Q: The target is the small ribosomal subunit protein uS5c, and the binder is a small three-helix protein.
Target sequence: MSDTTNEKKDKVKRFKKKKSFSSSYWLEKIVEIKRVTKVVKGGKNLSFRALVIIGNEKKGYVGVGMGKAKDVASAVKKGLLNAKKNLISVPLTQSSTIPYSTDAKFGASKVLIKPASAGSGLISGSSSRIVLELAGVKNIVTKQLGSKNRLNNARATVLALKKLQDPDRILLNRF
Starting binder: MSEEDIEEMLEEFKEYLEEKGFSEEDQKELIKEFKKFMEIVKDMEDEEVAKNLLIQMMKILIKLAQ

Backbone model:
Amino acid sequence: MSDTTNEKKDKVKRFKKKKSFSSSYWLEKIVEIKRVTKVVKGGKNLSFRALVIIGNEKKGYVGVGMGKAKDVASAVKKGLLNAKKNLISVPLTQSSTIPYSTDAKFGASKVLIKPASAGSGLISGSSSRIVLELAGVKNIVTKQLGSKNRLNNARATVLALKKLQDPDRILLNRF
Amino acid sequence: MSEEDIEEMLEEFKEYLEEKGFSEEDQKELIKEFKKFMEIVKDMEDEEVAKNLLIQMMKILIKLAQ
Repeated sequence: MSDTTNEKKDKVKRFKKKKSFSSSYWLEKIVEIKRVTKVVKGGKNLSFRALVIIGNEKKGYVGVGMGKAKDVASAVKKGLLNAKKNLISVPLTQSSTIPYSTDAKFGASKVLIKPASAGSGLISGSSSRIVLELAGVKNIVTKQLGSKNRLNNARATVLALKKLQDPDRILLNRF
Repeated sequence: MSEEDIEEMLEEFKEYLEEKGFSEEDQKELIKEFKKFMEIVKDMEDEEVAKNLLIQMMKILIKLAQ
């Protein structure tokens, strides 16, 4: 072991202190990893599917992504990139809720979301809860109808939230 | 993310794998996969996000190996 390594540790410690200003508004969650095995000519072909959700509660951003790859790390990387490409902005009220009710379908999944008053909490389950938490929603009631598929429920939740970005939002912001 | 923080997390992962009695071959594969993910997140601007993702990856890799 060399003394040079110890000196580098001292420099890293100083740099670490300067980076204590965290922008902890961004959160990224690996919701699910599934092994996918396909029987092909010459044997089994193992791959992984990653469901990733990212968000920023201060800005009301959230995105859902999926990635497939032959190894876990690469699948998550693709999921993170896919989620970043699918980011949406959620117009949150001062009560950290949505402005009005909406619903959406994705595949066999349907999600209904409704505003809730301050102190009501986040009444949601499964991957829909994770989407709403990462978007910064504090007060909301949801109902999941149909399939319990985690990916499709997350995507349906994002679609429901995306409806809140209709043209009327732009007109409201001008006042 | 600092190299010191990354190295510390890697050593913690190695210690955990030894403590739980994973085979030498399994340890090598898990450490290889974890290092690959460390390269993916090391350049992330938000250090706390990177640390959180690394913790999540450790848990996932352990679960998949069981």
Every structure and ranking discussed here is computed, taken from how well a model rates the interface, and none is measured. The first variant carries M44L, E47A, L53I and M57I. What do those residues do in the starting design?

A: L53 and M57 lie on the binder's helix 3, L53 against the target's E28 and I30, M57 against its V72 and V76. M44, in the loop before that helix, only grazes E28, and E47 has no steady contact. The variant ranks far lower than the starting design, which stays the best design so far. The model no longer places the binder with confidence, so there are no new contacts to read. The mutations at 53 and 57 keep nonpolar side chains, and the contacts don't explain so large a drop.

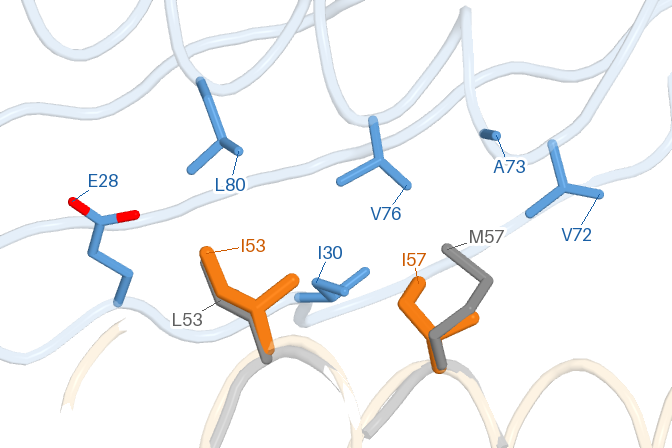
L53I and M57I in orange over the old side chains in gray, with target residues E28, I30, V72, A73, V76 and L80 in blue, the variant laid onto the earlier design's pose. Dashes in these pictures mark polar contacts in a single prediction; the text counts only contacts that most of the models share.

Q: Next, F22I and M44R, both in binder loops. What is there to begin with?

A: F22 has no steady contact with the target, and M44 has its slight touch on E28. This variant ranks higher and becomes the best design so far, so both mutations are carried forward. I22 still touches nothing, while R44 forms a salt bridge with the target's E28, though it also sits near K84, a like charge. Elsewhere, the binder's K36 gains a hydrogen bond to S74, and D46 now rests on S24. The opposite charges of R44 and E28 probably suit each other, but the two mutations came together and the gain can't be assigned.

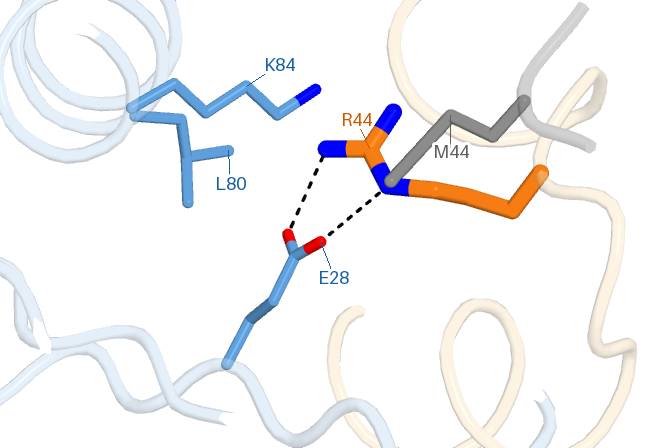
Close-up of M44R with target residues E28, L80 and K84.

Q: What about E33L, F37V, D46H and V49E?

A: E33, on helix 2, hydrogen-bonds through its side chain to the backbone of the target's A73 and lies against D71, despite the like charge. F37, further along that helix, covers A73 and V76. D46 in the loop touches S24, and V49 on helix 3 rests on E28. The variant ranks far lower, and the best design so far is unchanged. No reliable pose remains to show new contacts. One likely contributor is V49E, which would bring a negative charge up to the negative E28, but four mutations arrived at once.

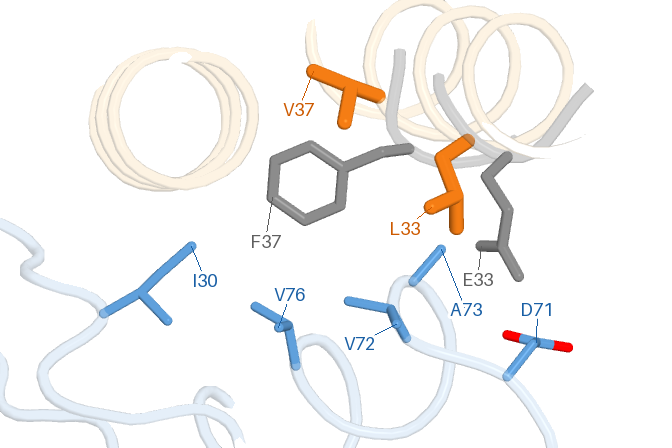
Close-up of E33L and F37V with target residues I30, D71, V72, A73 and V76, the variant laid onto the earlier design's pose.

Q: And E33H, D46H, L53F and L61D?

A: E33, D46 and L53 hold the contacts already described, with D71 and A73, S24, and E28 and I30. L61, on helix 3, makes only light contact with the target's V72. Again the variant ranks far lower and is set aside, its binding position no longer predicted with any certainty. L61D may be part of the reason, since it puts a charge beside a nonpolar valine, but the drop can't be divided among the four.

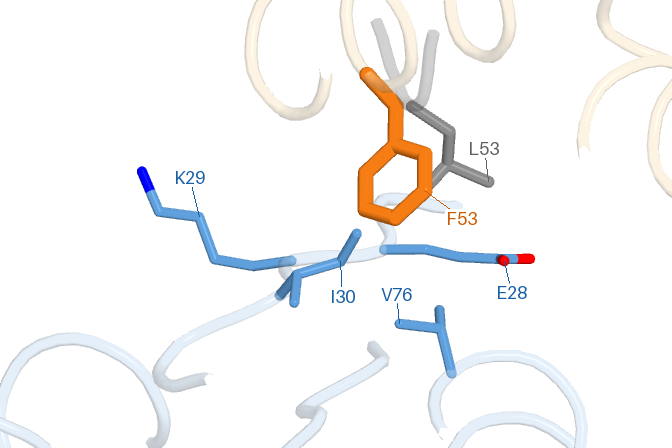
Close-up of L53F with target residues E28, K29, I30 and V76, the variant laid onto the earlier design's pose.

Q: The following variant has E8M on helix 1 and E25R on helix 2. Do those residues reach the target?

A: Neither glutamate has a steady contact with it. The variant ranks level with the best design so far, which is kept. M8 and R25 don't reach the target either, which probably explains why swapping charge for a nonpolar group, or reversing it, matters so little here.

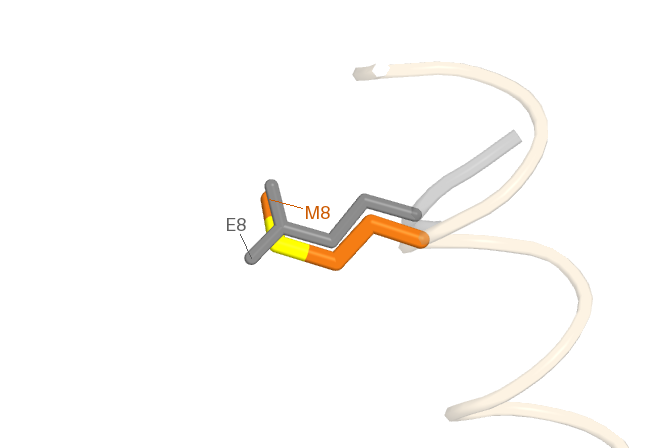
Close-up of E8M, with no target residue near enough to be drawn.

Q: E25R again, now with K59D on helix 3?

A: K59 is on the interface helix but, like E25, has no steady contact with the target. The ranking barely moves, and the best design so far stays in place. R25 and D59 remain free of the target, although V49 picks up a contact with W26. K59 presumably tolerates a reversed charge because nothing on the target is close enough to respond to it.

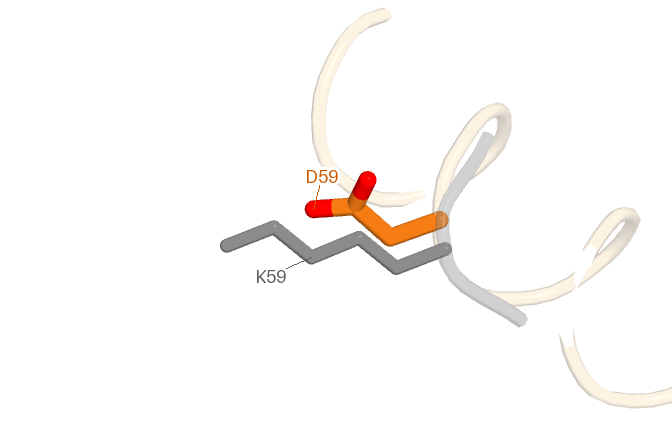
Close-up of K59D, with no target residue near enough to be drawn.

Q: What happens with E33Q and I60Q?

A: E33 is the helix 2 residue beside D71 and A73. I60, on helix 3, lies against the target strand at I30 and I33. The variant ranks about even with the best design so far and is not carried forward. Q33 still touches D71 and hydrogen-bonds to the backbone of V72 and A73. Q60 now hydrogen-bonds to the backbone of I30 and I33 and also touches E32. Q56 and L64 gain contacts too, with I30 and with I33 and F48 respectively. Glutamine probably works at both sites because it is polar yet uncharged, so it can hydrogen-bond without adding a charge.

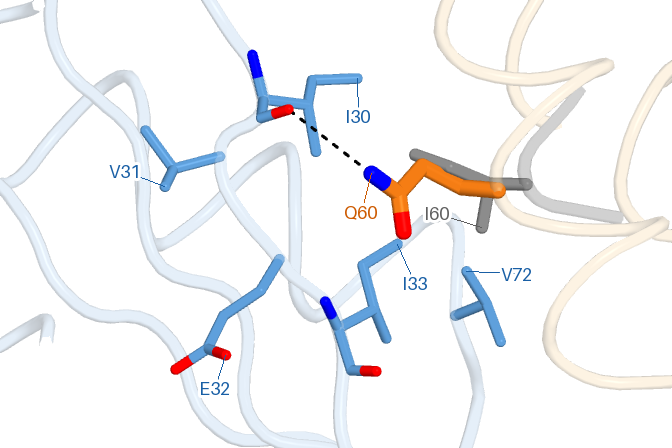
Close-up of I60Q with target residues I30, V31, E32, I33 and V72.

Q: Now F37N, L53W, I60V and L64F?

A: F37 covers A73 and V76, L53 meets E28 and I30, and I60 meets I30 and I33. L64, near the end of helix 3, lightly touches I33, R35, F48 and V72. This one ranks far lower, so the best design so far holds, and the model loses confidence in where the binder sits. F37N may hurt by setting a small polar group against A73 and V76 where an aromatic ring had been, though the other three could share the blame.

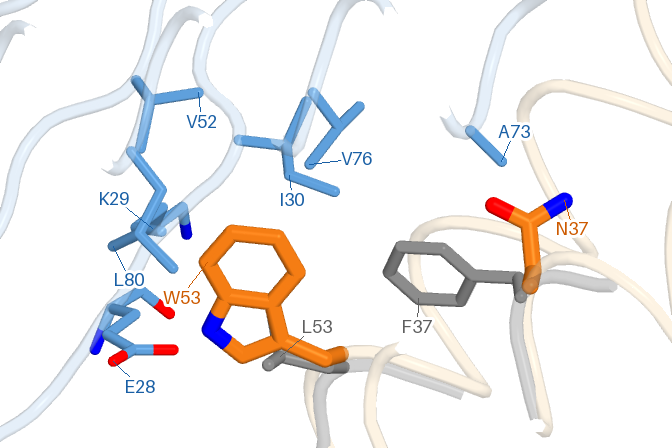
Close-up of L53W and F37N with target residues E28, K29, I30, V52, A73, V76 and L80.

Q: Q56F and L64Q come as a pair. What does Q56 do?

A: Its side chain hydrogen-bonds to the backbone of the target's E28 and I30, and it lies against K29. L64 has the light contacts just described. The pair ranks far lower and is dropped, with no dependable pose. Phenylalanine cannot make glutamine's side-chain hydrogen bonds, a likely cost, but L64Q changed at the same time.

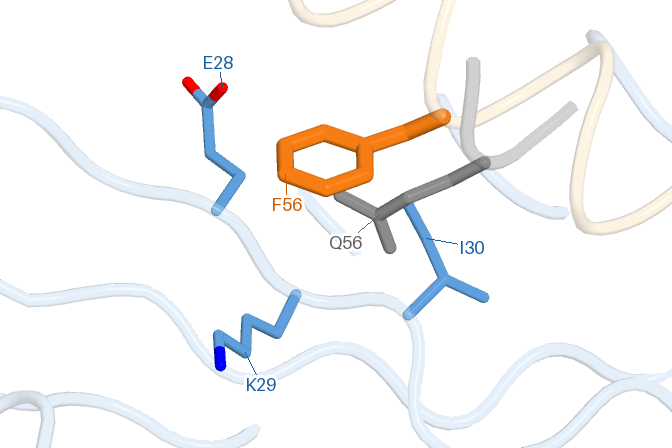
Close-up of Q56F with target residues E28, K29 and I30.

Q: And M57L with L61Y, both on helix 3?

A: M57 sits against V72 and V76, and L61 lightly against V72. The variant ranks far lower and the best design so far stands, yet here the model does give a pose. L57 touches I30 and V76 instead of V72 and V76, while Y61 rests more fully on V72. On helix 2, E33 and K36 lose their packing against D71, and K36 loses its hydrogen bond to S74. The larger tyrosine may have shifted the helices, but the pair doesn't separate the two effects.

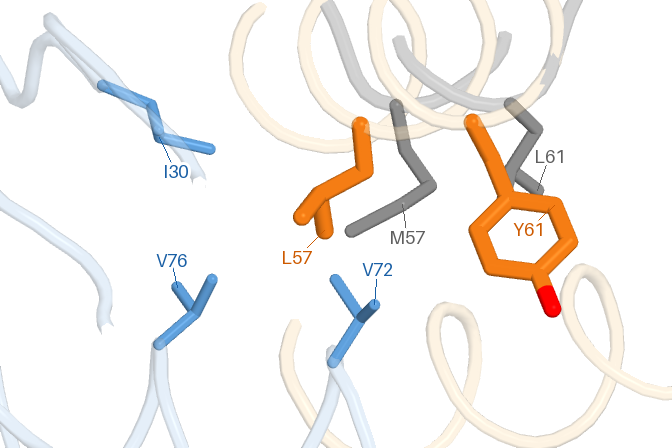
Close-up of M57L and L61Y with target residues I30, V72 and V76, the old binder laid onto the new pose.

Q: The next variant combines E15R, Y16R, K51R and I60Q.

A: E15 and Y16 on helix 1, and K51 on helix 3, have no steady contact with the target, while I60 lies against I30 and I33. The variant ranks higher and becomes the best design so far, carrying all four mutations forward. The arginines still don't touch the target. Q60 hydrogen-bonds to the backbone of I30, V31 and I33 and touches E32, and L64 settles more firmly on I33 and F48, while K36 gives up its hydrogen bond to S74. Q60's polar side chain suits the strand's backbone, but I60Q with E33Q only ranked level, so the source of the gain stays open.

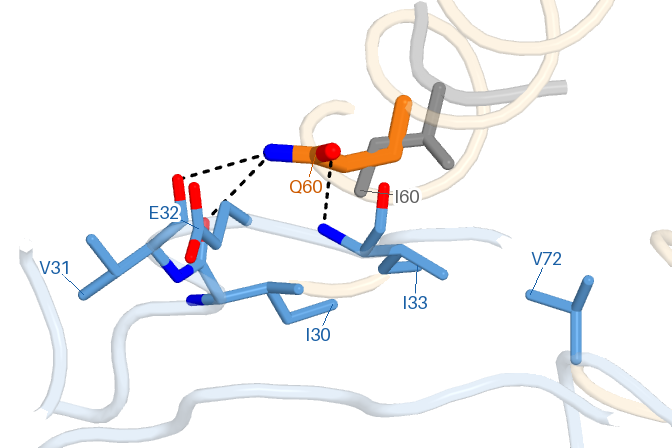
Close-up of I60Q with target residues I30, V31, E32, I33 and V72.

Q: On that design, what do E33Q and A65V do?

A: E33 touches D71 and V72 and hydrogen-bonds to the backbone of V72 and A73. A65, near the end of helix 3, just brushes R35. The result is a near tie, and the best design so far is kept. Q33 keeps the hydrogen bonds and the contact with D71, and V65 brushes R35 as before. Losing the negative charge near D71 brings no visible gain, perhaps because the hydrogen bonds matter more.

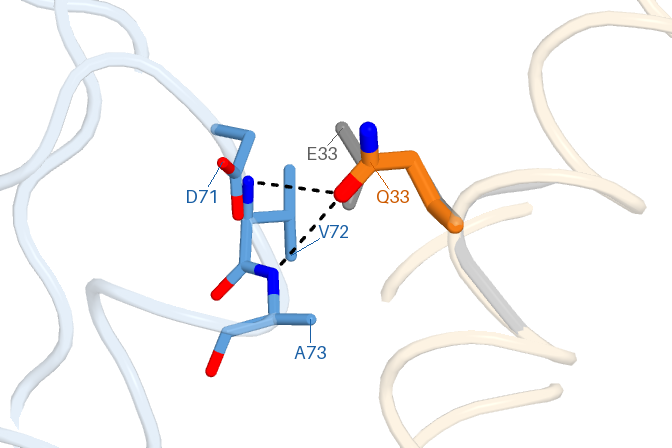
Close-up of E33Q with target residues D71, V72 and A73, the old binder laid onto the new pose.

Q: Then K36H, L53F, M57R and L64F?

A: K36, on helix 2, forms a salt bridge with the target's D71 and also touches A73. L53 and M57 keep their places against E28 and I30, and against V72 and V76. L64 now packs among I33, R35, F48 and V72, and its own backbone hydrogen-bonds to R35. The variant ranks far lower and goes no further, with its pose too uncertain to interpret. K36H probably weakens the pairing with D71, as histidine is often uncharged, but it is one of four suspects.

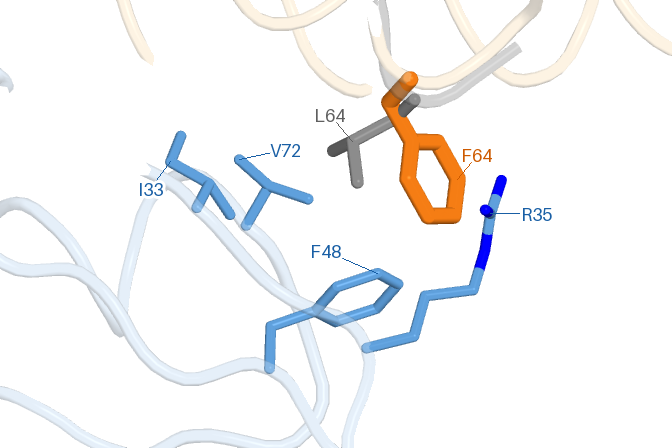
Close-up of L64F with target residues I33, R35, F48 and V72, the variant laid onto the earlier design's pose.

Q: D46W, M57N, K63S and L64W?

A: D46 now only grazes S24, and K63, on helix 3, sits near the like-charged R150. M57 and L64 fill the nonpolar places already described. The variant ranks far lower, leaving the best design so far as it was, and again no trustworthy pose survives. Easing the repulsion at K63 doesn't rescue it. M57N puts a polar group against two valines, a plausible part of the loss.

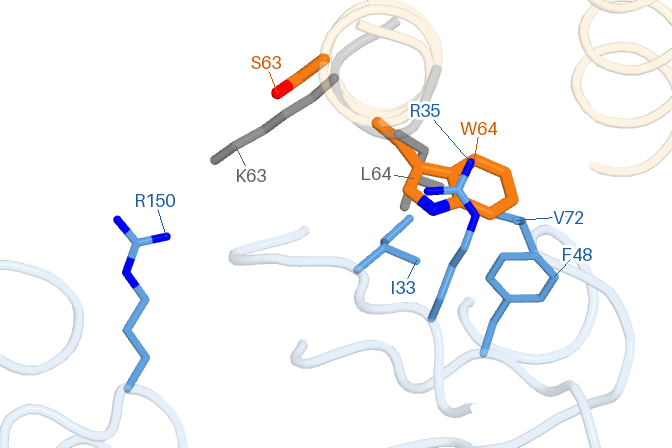
Close-up of L64W and K63S with target residues I33, R35, F48, V72 and R150, the variant laid onto the earlier design's pose.

Q: What of E33A, K36G, Q56M and L64I?

A: E33 and Q56 hydrogen-bond to the target's backbone, K36 pairs with D71, and L64 sits among I33, R35, F48 and V72. The variant ranks far lower and is not kept, and the model can't settle on a binding position. Three of the mutations remove polar side chains that were in use, which probably accounts for much of the drop, though L64I can't be cleared.

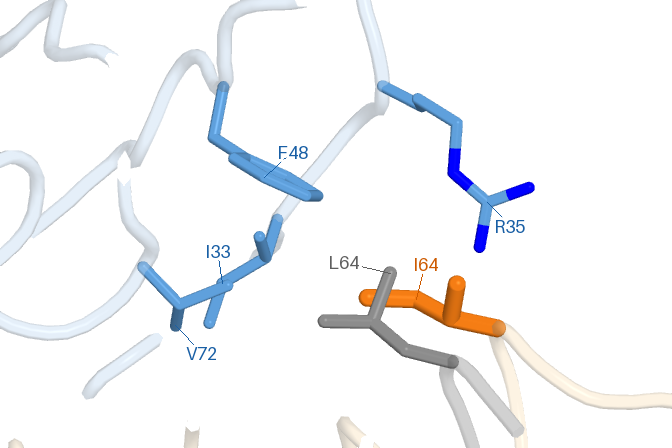
Close-up of L64I with target residues I33, R35, F48 and V72.

Q: And E33V, E48M, L53F and L61V?

A: E48, on helix 3, has no steady contact. E33 holds the backbone of V72 and A73, L53 meets E28 and I30, and L61 now packs on V72. The variant falls far lower in rank, so the best design so far remains, and the predicted pose is lost. Valine at 33 can't make the side-chain hydrogen bonds that glutamate and glutamine make, a likely factor among several.

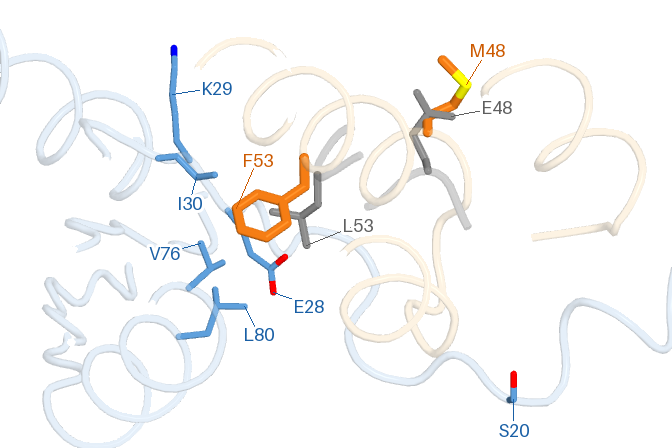
Close-up of L53F and E48M with target residues S20, E28, K29, I30, V76 and L80.

Q: I6L, R16M, R44M and A65V?

A: I6 and R16, on helix 1, don't touch the target. R44 has its salt bridge with E28, near K84, and A65 brushes R35. The variant ranks about the same, and the best design so far is retained. M44 merely grazes E28, V65 loses its touch on R35, and so does L64. Losing the salt bridge shows no clear predicted cost, perhaps because leaving K84's like charge offsets it.

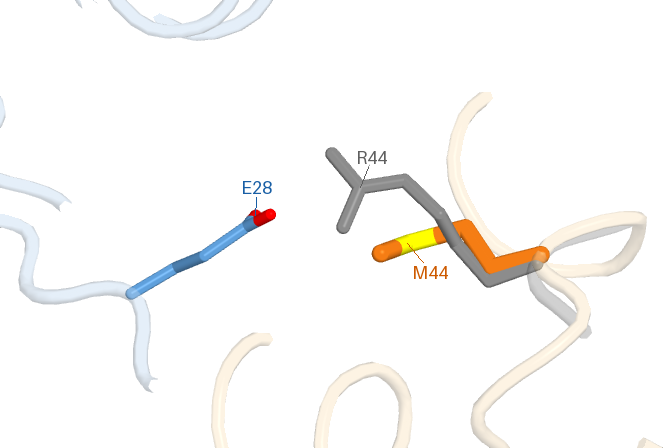
Close-up of R44M with target residue E28, the old binder laid onto the new pose.

Q: Which design is the overall best?

A: It is the one carrying F22I, M44R, E15R, Y16R, K51R and I60Q, which ranks far higher than the starting design and has a confidently predicted interface.
Final binder: MSEEDIEEMLEEFKRRLEEKGISEEDQKELIKEFKKFMEIVKDREDEEVARNLLIQMMKQLIKLAQ

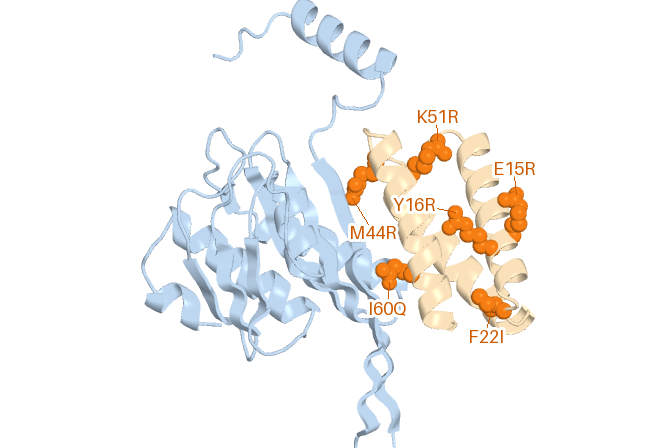
The whole final complex, target in pale blue and binder in pale orange, with side chains that differ from the start as orange spheres.

Q: So what does this target want from a binder?

A: The predictions favor two helices doing separate jobs. On helix 2, position 33 needs a side chain that can hydrogen-bond to the backbone of V72 and A73. Glutamate and glutamine both serve, while L, H, A and V appear only in variants that fail. Position 36 favors lysine, opposite D71, and 37 a large nonpolar ring over A73 and V76. I40, against A73 and K77, is never varied.

On helix 3, nonpolar residues suit 49, 53, 57, 61 and 64, facing E28, I30, V72, V76, I33 and F48. Size and shape seem to matter as well, since even nonpolar replacements at 53, 57, 61 and 64 occur only in variants that rank far lower. Those mutations always came in groups, so no single one is proven harmful. Glutamine fits 56 and is at least tolerated at 60, where it meets the strand's backbone.

What to avoid, with the same caution, is a negative charge facing E28, a polar or charged group against the valines, and the loss of K36. Arginine at 44 is reasonable but not clearly needed. Positions away from the target, such as 8, 25 and 59, accept new charges or lose old ones with little predicted effect.